Interviewer: The target is a cupin type-2 domain-containing protein from a Cyclobacteriaceae bacterium.

Target sequence: MAIRLITDVKSSDLNIKKIFKSDSCETLLFKLKKGEEIPNHVTQKKALLIMHKGKVVFHINTTDIELISGNTYEIPKDEVHNVKARADAIFFIVR

Starting minibinder: RLEALFELFAEGGFTDEVRDEVRRIIADREIRRSPGFALFLVDLADRQPRAFAEIVADFPADLLEDFVEDLGEDFDPDAGRRAREELARRQ

The two are predicted to dock like this:
Amino acid sequence: MAIRLITDVKSSDLNIKKIFKSDSCETLLFKLKKGEEIPNHVTQKKALLIMHKGKVVFHINTTDIELISGNTYEIPKDEVHNVKARADAIFFIVR
Amino acid sequence: RLEALFELFAEGGFTDEVRDEVRRIIADREIRRSPGFALFLVDLADRQPRAFAEIVADFPADLLEDFVEDLGEDFDPDAGRRAREELARRQ
């Protein structure tokens, strides 16, 4: 098993890296700078958001949810949501 | 613009309308470098790898190189291969 530093993820123009993939699931690592966002979209599969560092506001169903380090949130499929970074943020999406 | 792209893709998959919108987005240096567009490309490559392979021909070089280096080889070997083939074709 390889030990990896999350902060060593390359900071290319693509802010997303798939860090794990199996037959049944995958884990994406997101790095957003303060003020960056992922606009309204839906996911085809339920997903788990795991906040690692920073702060984001997650918007879903007319509700804003502040997520900070250690928080998790289950994103239902087929519901429109967005994510806005309030500080430089690192989080995972398991789906 | 990205919201419209996500909406169109959710409604009908990779249609001609989605293809045209992707082409407009990759012409805009700021939008194509955004995390929202990166997520869209991840989803497209996963869900419709043949459609991804077709649109790769329209990628500007900087975006294509990012796929080869960061996303294609480790992320999606098929998408990475297609991106490498396109870079080779341009040389």
């Amino acid at each position: 098993m390889a030990i990896r530093l999350i902060t060593d993820v390359k900071s290319s123009d693509l802010n997303i890296k798939k860090i794990f993939k199996s037959d049944s699931c995958e884990t994406l690592l997101f790095k957003l700078k303060k003020g960056e966002e992922i606009p309204n979209h839906v996911t085809q599969k339920k997903a788990l958001l795991i906040m690692h560092k920073g702060k984001v506001v997650f918007h879903i169903n007319t509700t804003d949810i502040e997520l900070i380090s250690g928080n998790t949130y289950e994103i239902p499929k087929d519901e429109v949501h967005n994510v806005k970074a309030r500080a430089d943020a690192i989080f995972f999406i398991v789906r | 613009r990205l919201e419209a792209l996500f909406e169109l893709f959710a409604e009908g998959g990779f249609t001609d309308e989605v293809r045209d919108e992707v082409r407009r987005i990759i012409a805009d240096r700021e939008i194509r470098r955004s995390p929202g567009f990166a997520l869209f490309l991840v989803d497209l490559a996963d869900r419709q790898p043949r459609a991804f392979a077709e649109i790769v021909a329209d990628f500007p070089a900087d975006l294509l190189e990012d796929f080869v280096e960061d996303l294609g080889e480790d992320f999606d070997p098929d998408a990475g291969r297609r991106a490498r083939e396109e870079l080779a074709r341009r040389q």

Designer: All the structures and binding effects here come from computation, not measurement.

Interviewer: Any predicted binding penalty from E3D with L39I?

Designer: Yes, a penalty. Originally, binder E3 in helix 1 rests against target P39 and N40, and L39 in helix 3 against target I16 and H41. The mutant has no reliable placement, so its contacts can't tell us which edit matters.

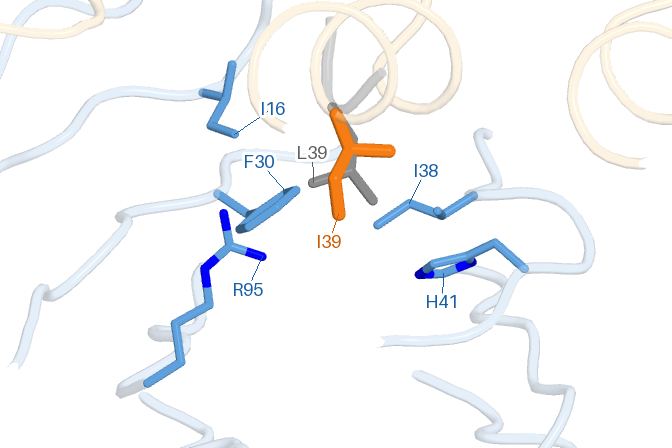
Binder edit L39I near target I16, F30, I38 and H41, with the old side chain gray, the new one orange and target residues blue. The close-ups each come from a single predicted structure, whose polar contacts are dashed; the text follows the consensus of the predictions, so the two can differ.

Interviewer: True or false: L39R with R47K would boost predicted affinity.

Designer: False; it goes down, and the binding arrangement is again uncertain. Arginine brings charge to the largely nonpolar patch around target I16, plausibly a poor match, though the edit at binder R47, which meets target Q44, could contribute.

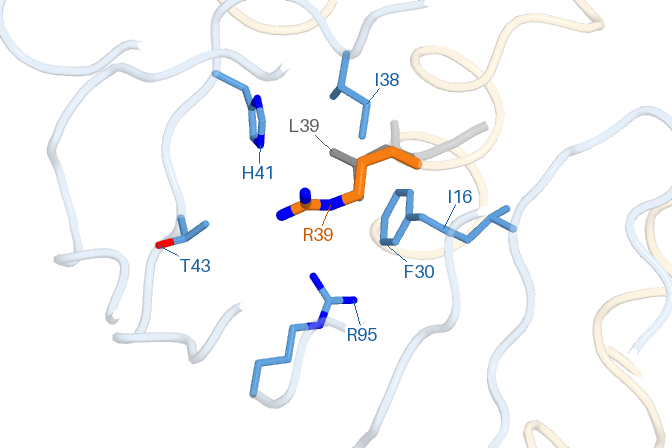
Binder edit L39R near target I16, F30, I38 and H41.

Interviewer: Briefly: L39F with R47E, and predicted binding?

Designer: Little effect. Phenylalanine keeps target I16 and H41 and reaches F30 and I38, so an aromatic ring seems to fit. Binder E47 loses touch with target Q44, and E3 with P39 and N40. Gains and losses may cancel.

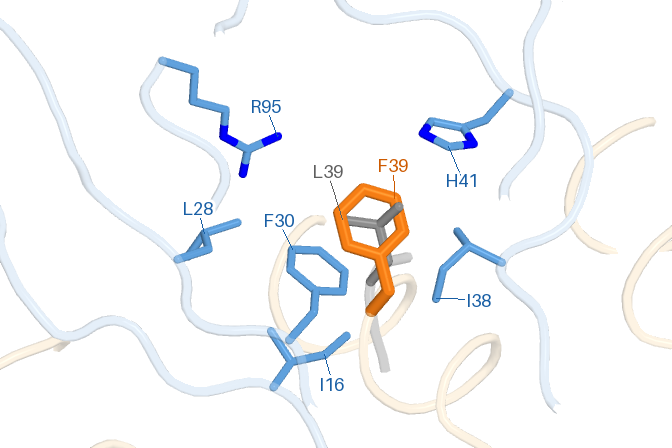
Binder edit L39F near target I16, F30, I38 and H41.

Interviewer: Does L39I with R47K carry a modelled penalty?

Designer: It does, and no trustworthy complex emerges. L39I has now accompanied a drop with different partners. Isoleucine branches closer to the backbone than leucine, which may suit this helical position less well.

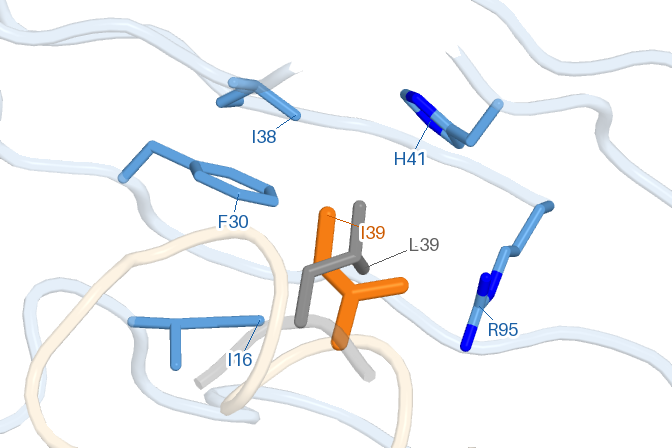
Binder edit L39I near target I16, F30, I38 and H41.

Interviewer: True or false: E69F with D70E would raise computed affinity.

Designer: False; it stays about level. In binder helix 5, position 69 trades a salt bridge to target K10 for nonpolar contact with that lysine. The longer E70 keeps the hydrogen bond to target S12 and reaches L14. The starting sequence remains the working design.

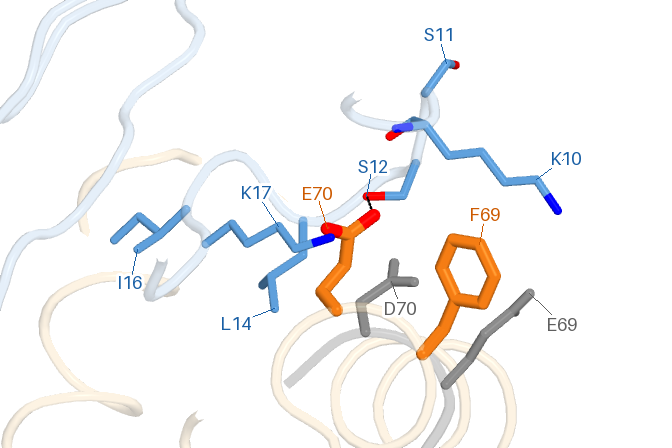
Binder edits D70E and E69F near target K10, S12 and L14.

Interviewer: What do D43S, D46E and F67I do to predicted binding?

Designer: They impair it. In binder helix 3, S43 gives up the salt bridge to target R95, while E46 keeps R95 but loses K18. In helix 5, I67 only grazes target L14, where phenylalanine made firm contact. Any of these losses could matter.

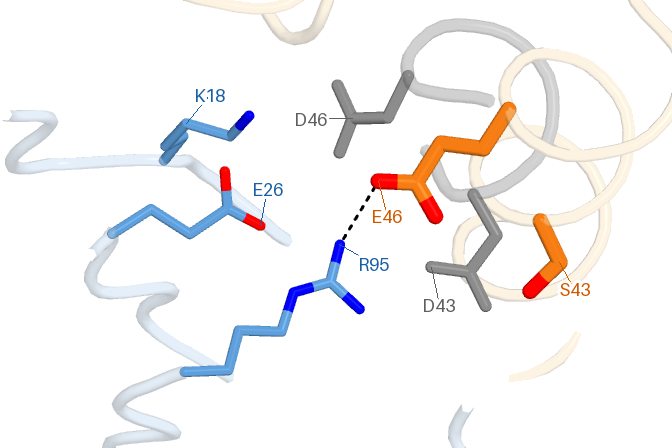
Binder edits D46E and D43S near target K18, E26 and R95.

Interviewer: Any expected penalty from G36N, L63F and F75Y?

Designer: Yes, a large one. Binder G36 lies just beside target E37, I38 and P39, L63 skims L14, and F75, in a loop, leans on K18. Every replacement is bigger, so crowding is possible, but the mutant's placement is too uncertain to show a cause.

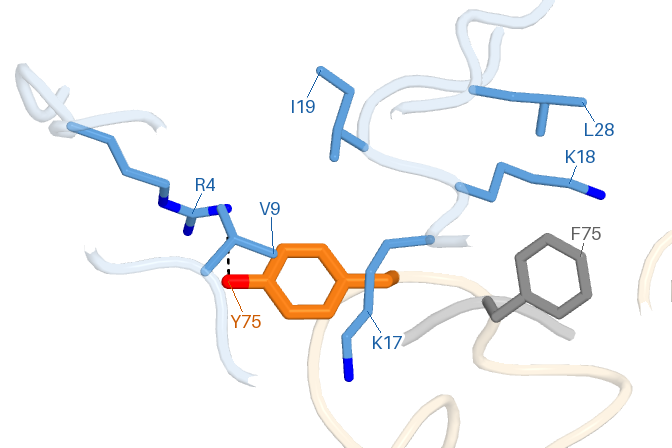
Binder edit F75Y near target K17, K18 and I19.

Interviewer: True or false: L39I, V42H and L71H would strengthen modelled binding.

Designer: False; it weakens. Binder I39 shifts from target I16 and H41 to F30 and I38. H42 keeps target L28 and hydrogen-bonds to E26 and R95, but binder D46 loses its bridges to K18 and R95, and H71 leaves target L14. The new polar contacts apparently don't cover the losses.

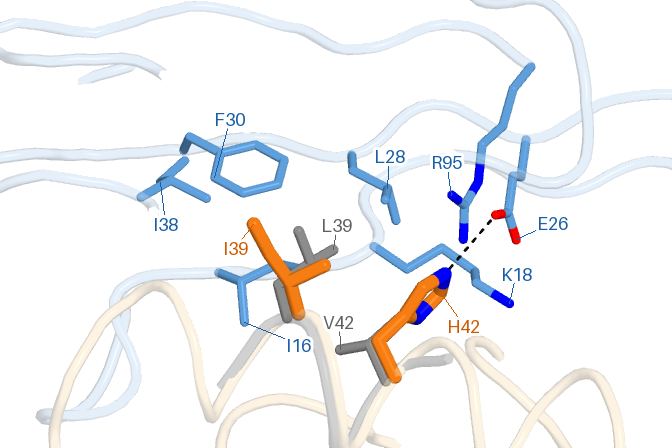
Binder edits L39I and V42H near target E26, L28, F30, I38 and R95.

Interviewer: Briefly: F6Y with D74H, in the predictions?

Designer: No real effect. Binder Y6 lies against target P39 and H41 just as phenylalanine does, so either ring seems acceptable. H74 goes from brushing target K17 to contacting K18 and I19, while binder D46 loses its bridge to target R95.

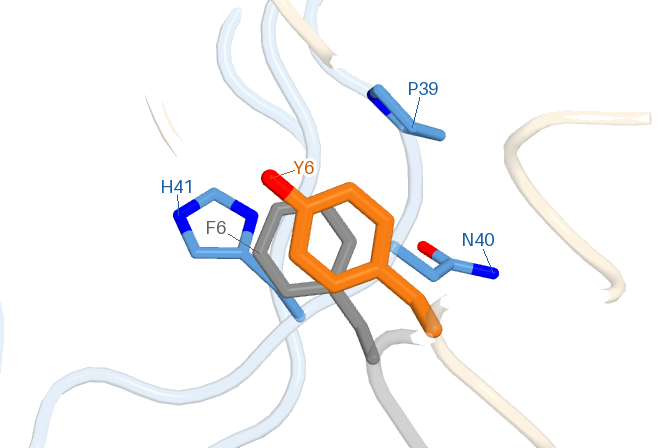
Binder edit F6Y near target P39, N40 and H41.

Interviewer: Is V42I with E69Y predicted to cost anything?

Designer: No, and there's no bonus either. Binder position 42 stays nonpolar, switching from target L28 to I16. Y69 lies along target K10 in place of the salt bridge, again suggesting that bridge is dispensable.

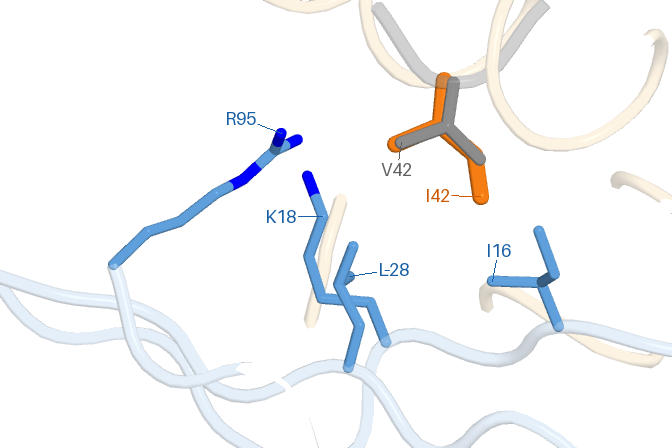
Binder edit V42I near target I16 and L28.

Interviewer: True or false: E3D with R47K would lift predicted affinity.

Designer: False; it holds about level. Binder D3 hydrogen-bonds to the backbone of target N40, and K47 keeps only faint contact with Q44. Since these edits are tolerated together, the position 39 substitutions look the likelier cause of the earlier drops that involved them.

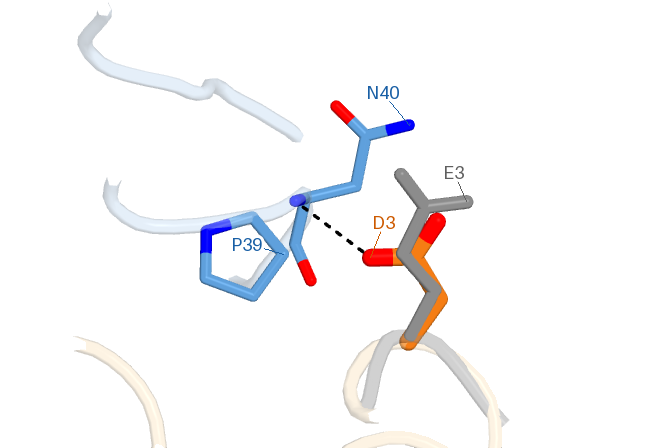
Binder edit E3D near target P39 and N40.

Interviewer: How do D20E and F75V affect computed binding?

Designer: They improve it, and this becomes the working design. Binder position 20, in helix 2, is off the interface either way. V75 touches target K18 less than phenylalanine does, while binder D74 moves against K18, and D46 swaps target R95 for K21. The smaller side chain may let the loop settle differently, but neither edit is isolated.

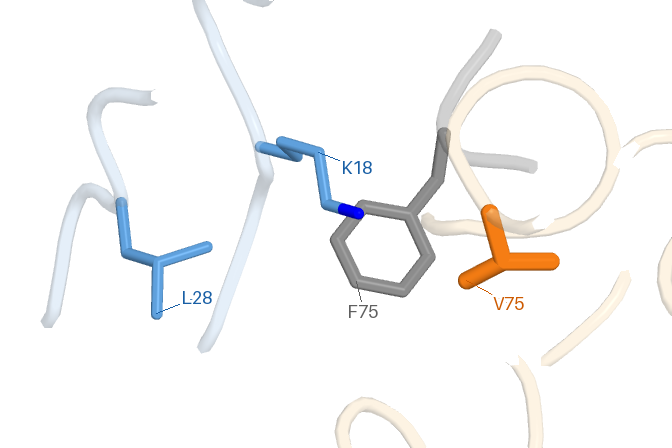
Binder edit F75V near target K18 and L28.

Interviewer: Any modelled penalty from adding E69R, L71I and D74E?

Designer: None; it's a bonus, and all are carried forward. Binder I71 keeps target I16 and K17 and adds K18. E74 trades target K17 and K18 for a salt bridge to R4, while R69 stays peripheral. Binder D70 gains a backbone-to-backbone hydrogen bond with target K18, and V75 meets K18 and I19. Closer seating along that target strand may explain the gain.

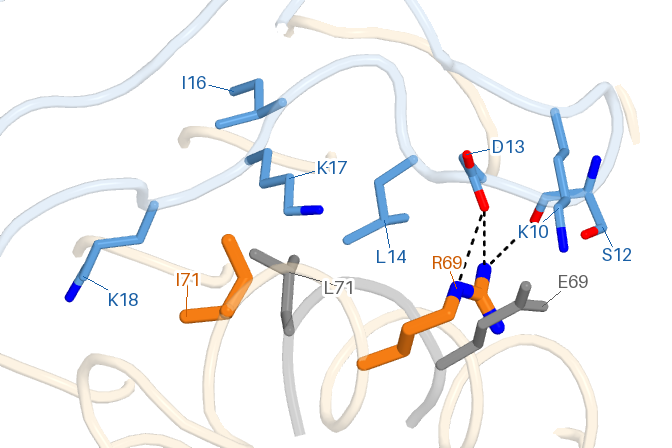
Binder edits L71I and E69R near target S12, D13, I16, K17 and K18.

Interviewer: True or false: D43R with L44F would boost expected affinity.

Designer: False; it stays roughly level. Binder R43 replaces the salt bridge to target R95 with contact between like charges, and position 44 stays clear of the target. Arginines can stack, which may soften the repulsion. The working design stands.

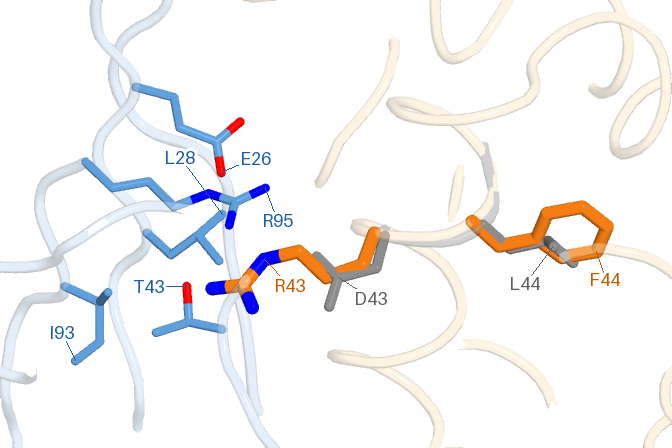
Binder edits D43R and L44F near target E26 and R95.

Interviewer: Briefly: D43R with D66L, and predicted binding?

Designer: They impair it sharply. Binder R43 again sits by target R95, now also bridging to E26. In helix 5, position 66 moves from target L14 to D13, binder D70 loses its backbone bond to K18, and I71 loses I16 and K17. With D43R tolerated before, suspicion falls on D66L or the combination.

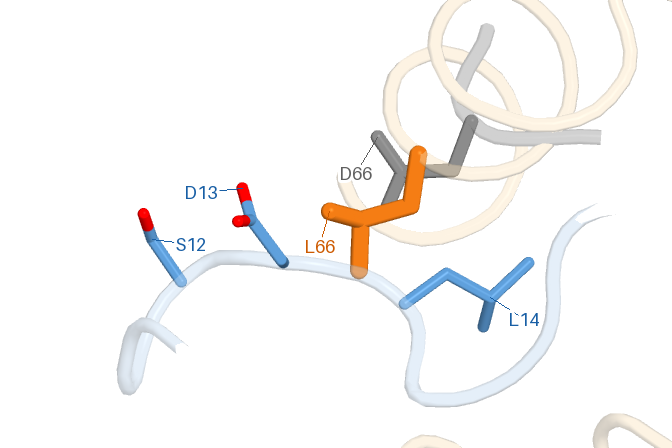
Binder edit D66L near target S12, D13 and L14.

Interviewer: Do I26A and R82I bring a computed penalty?

Designer: No, a bonus, and both join the working design. These binder positions, in helices 2 and 6, make no lasting contact with the target before or after. Binder L39 gains target F30, while D46 loses its bridge to K18 and its unfavorable closeness to E26. The effect is presumably indirect; the contacts don't settle it.

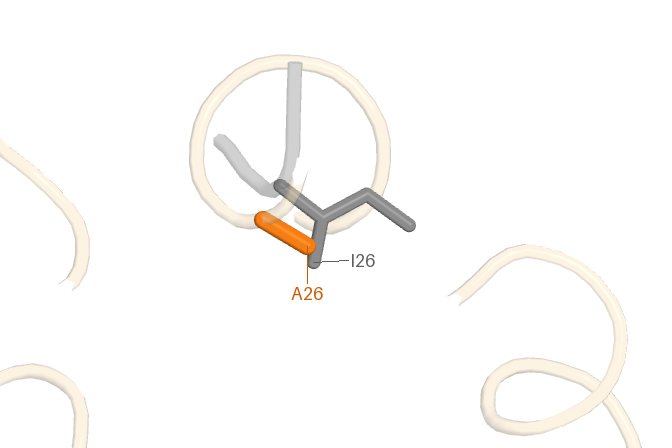
Binder edit I26A, with no target residue close enough to draw.

Interviewer: True or false: A57P with D66L would increase predicted affinity.

Designer: False; it falls. Binder L66 stays against target L14 and removes a repulsion with D13, but gives up aspartate's hydrogen bond to the D13 backbone. Binder R32 and R33 lose contacts with D13 too. Proline, though off the interface, could also distort helix 4.

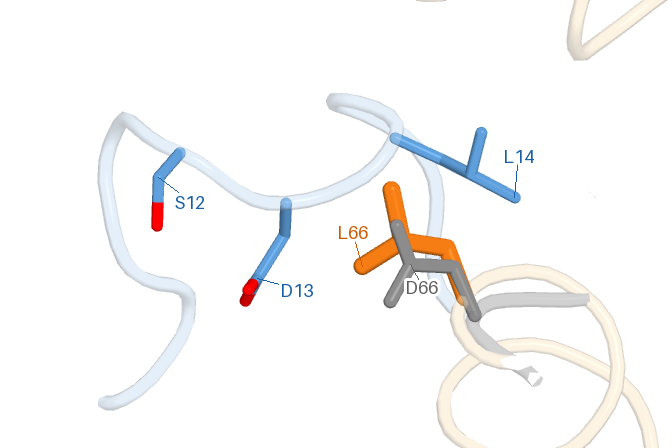
Binder edit D66L near target S12, D13 and L14.

Interviewer: What is the forecast for D43R with F67T?

Designer: Much weaker binding. Binder R43 again exchanges its salt bridge for a like-charge pairing with target R95, and the small, polar T67 hardly reaches L14. Both mutants that shrink F67 fare worse, suggesting the ring matters, though both also change D43.

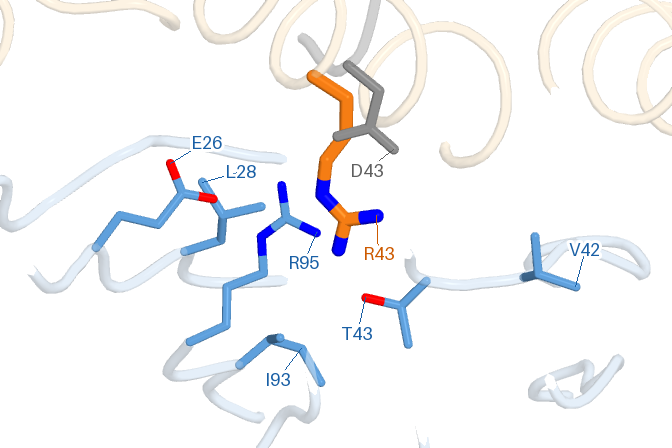
Binder edit D43R near target E26 and R95.

Interviewer: Any predicted penalty from A51G with F59L?

Designer: None; it's a bonus, and both are kept. Neither binder position, in helix 4 and the following loop, engages the target before or after. Binder E3 gains target N40, P35 gains E36 and L39 gains I16, while R32 loses its bridge to D13. A shift within the binder is plausible, but the contacts give no direct explanation.

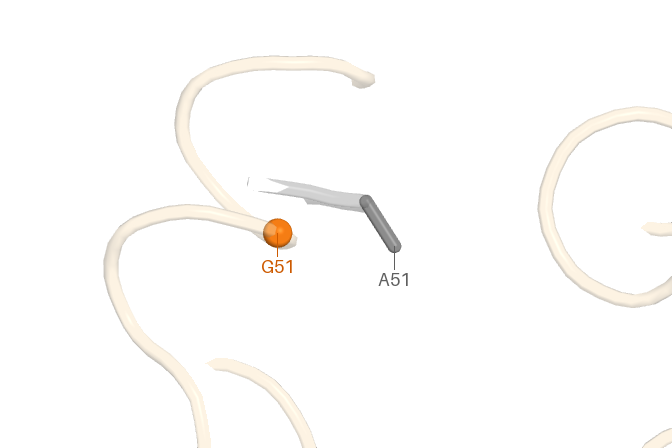
Binder edit A51G, with no target residue close enough to draw.

Interviewer: Which design comes out best overall?

Designer: That last one, with a confidently modelled interface and predicted binding far better than at the start. It carries D20E, I26A, A51G, F59L, E69R, L71I, D74E, F75V and R82I.

Final sequence: RLEALFELFAEGGFTDEVREEVRRIAADREIRRSPGFALFLVDLADRQPRGFAEIVADLPADLLEDFVRDIGEEVDPDAGRIAREELARRQ

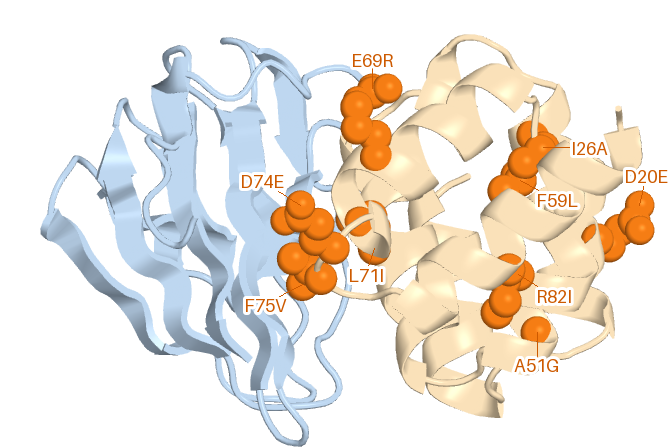
The whole final complex, with the target pale blue, the binder pale orange and side chains that differ from the start as orange spheres.

Interviewer: What does this target want from a binder?

Designer: The predictions favor a nonpolar center on helix 3, with binder P35, A38, L39 and V42 covering target L32, L14, I16 and L28. Leucine or phenylalanine seems to suit position 39. In helix 1, L2 and an aromatic residue at 6 cover target P39, the ring also reaching H41.

They also favor contact along the target's I16 to K21 strand, from binder I71, a compact V75 and the backbone of D70. Acidic D43, D46 and D76 complement target R95, K18 and K21, although the bridges from 43 and 46 can be lost without a predicted cost.

The predictions argue against isoleucine or arginine at binder 39, leucine at 66, a smaller residue at 67, and enlarging 36, 63 and 75 together. Every mutant combines edits, so these preferences remain inferences.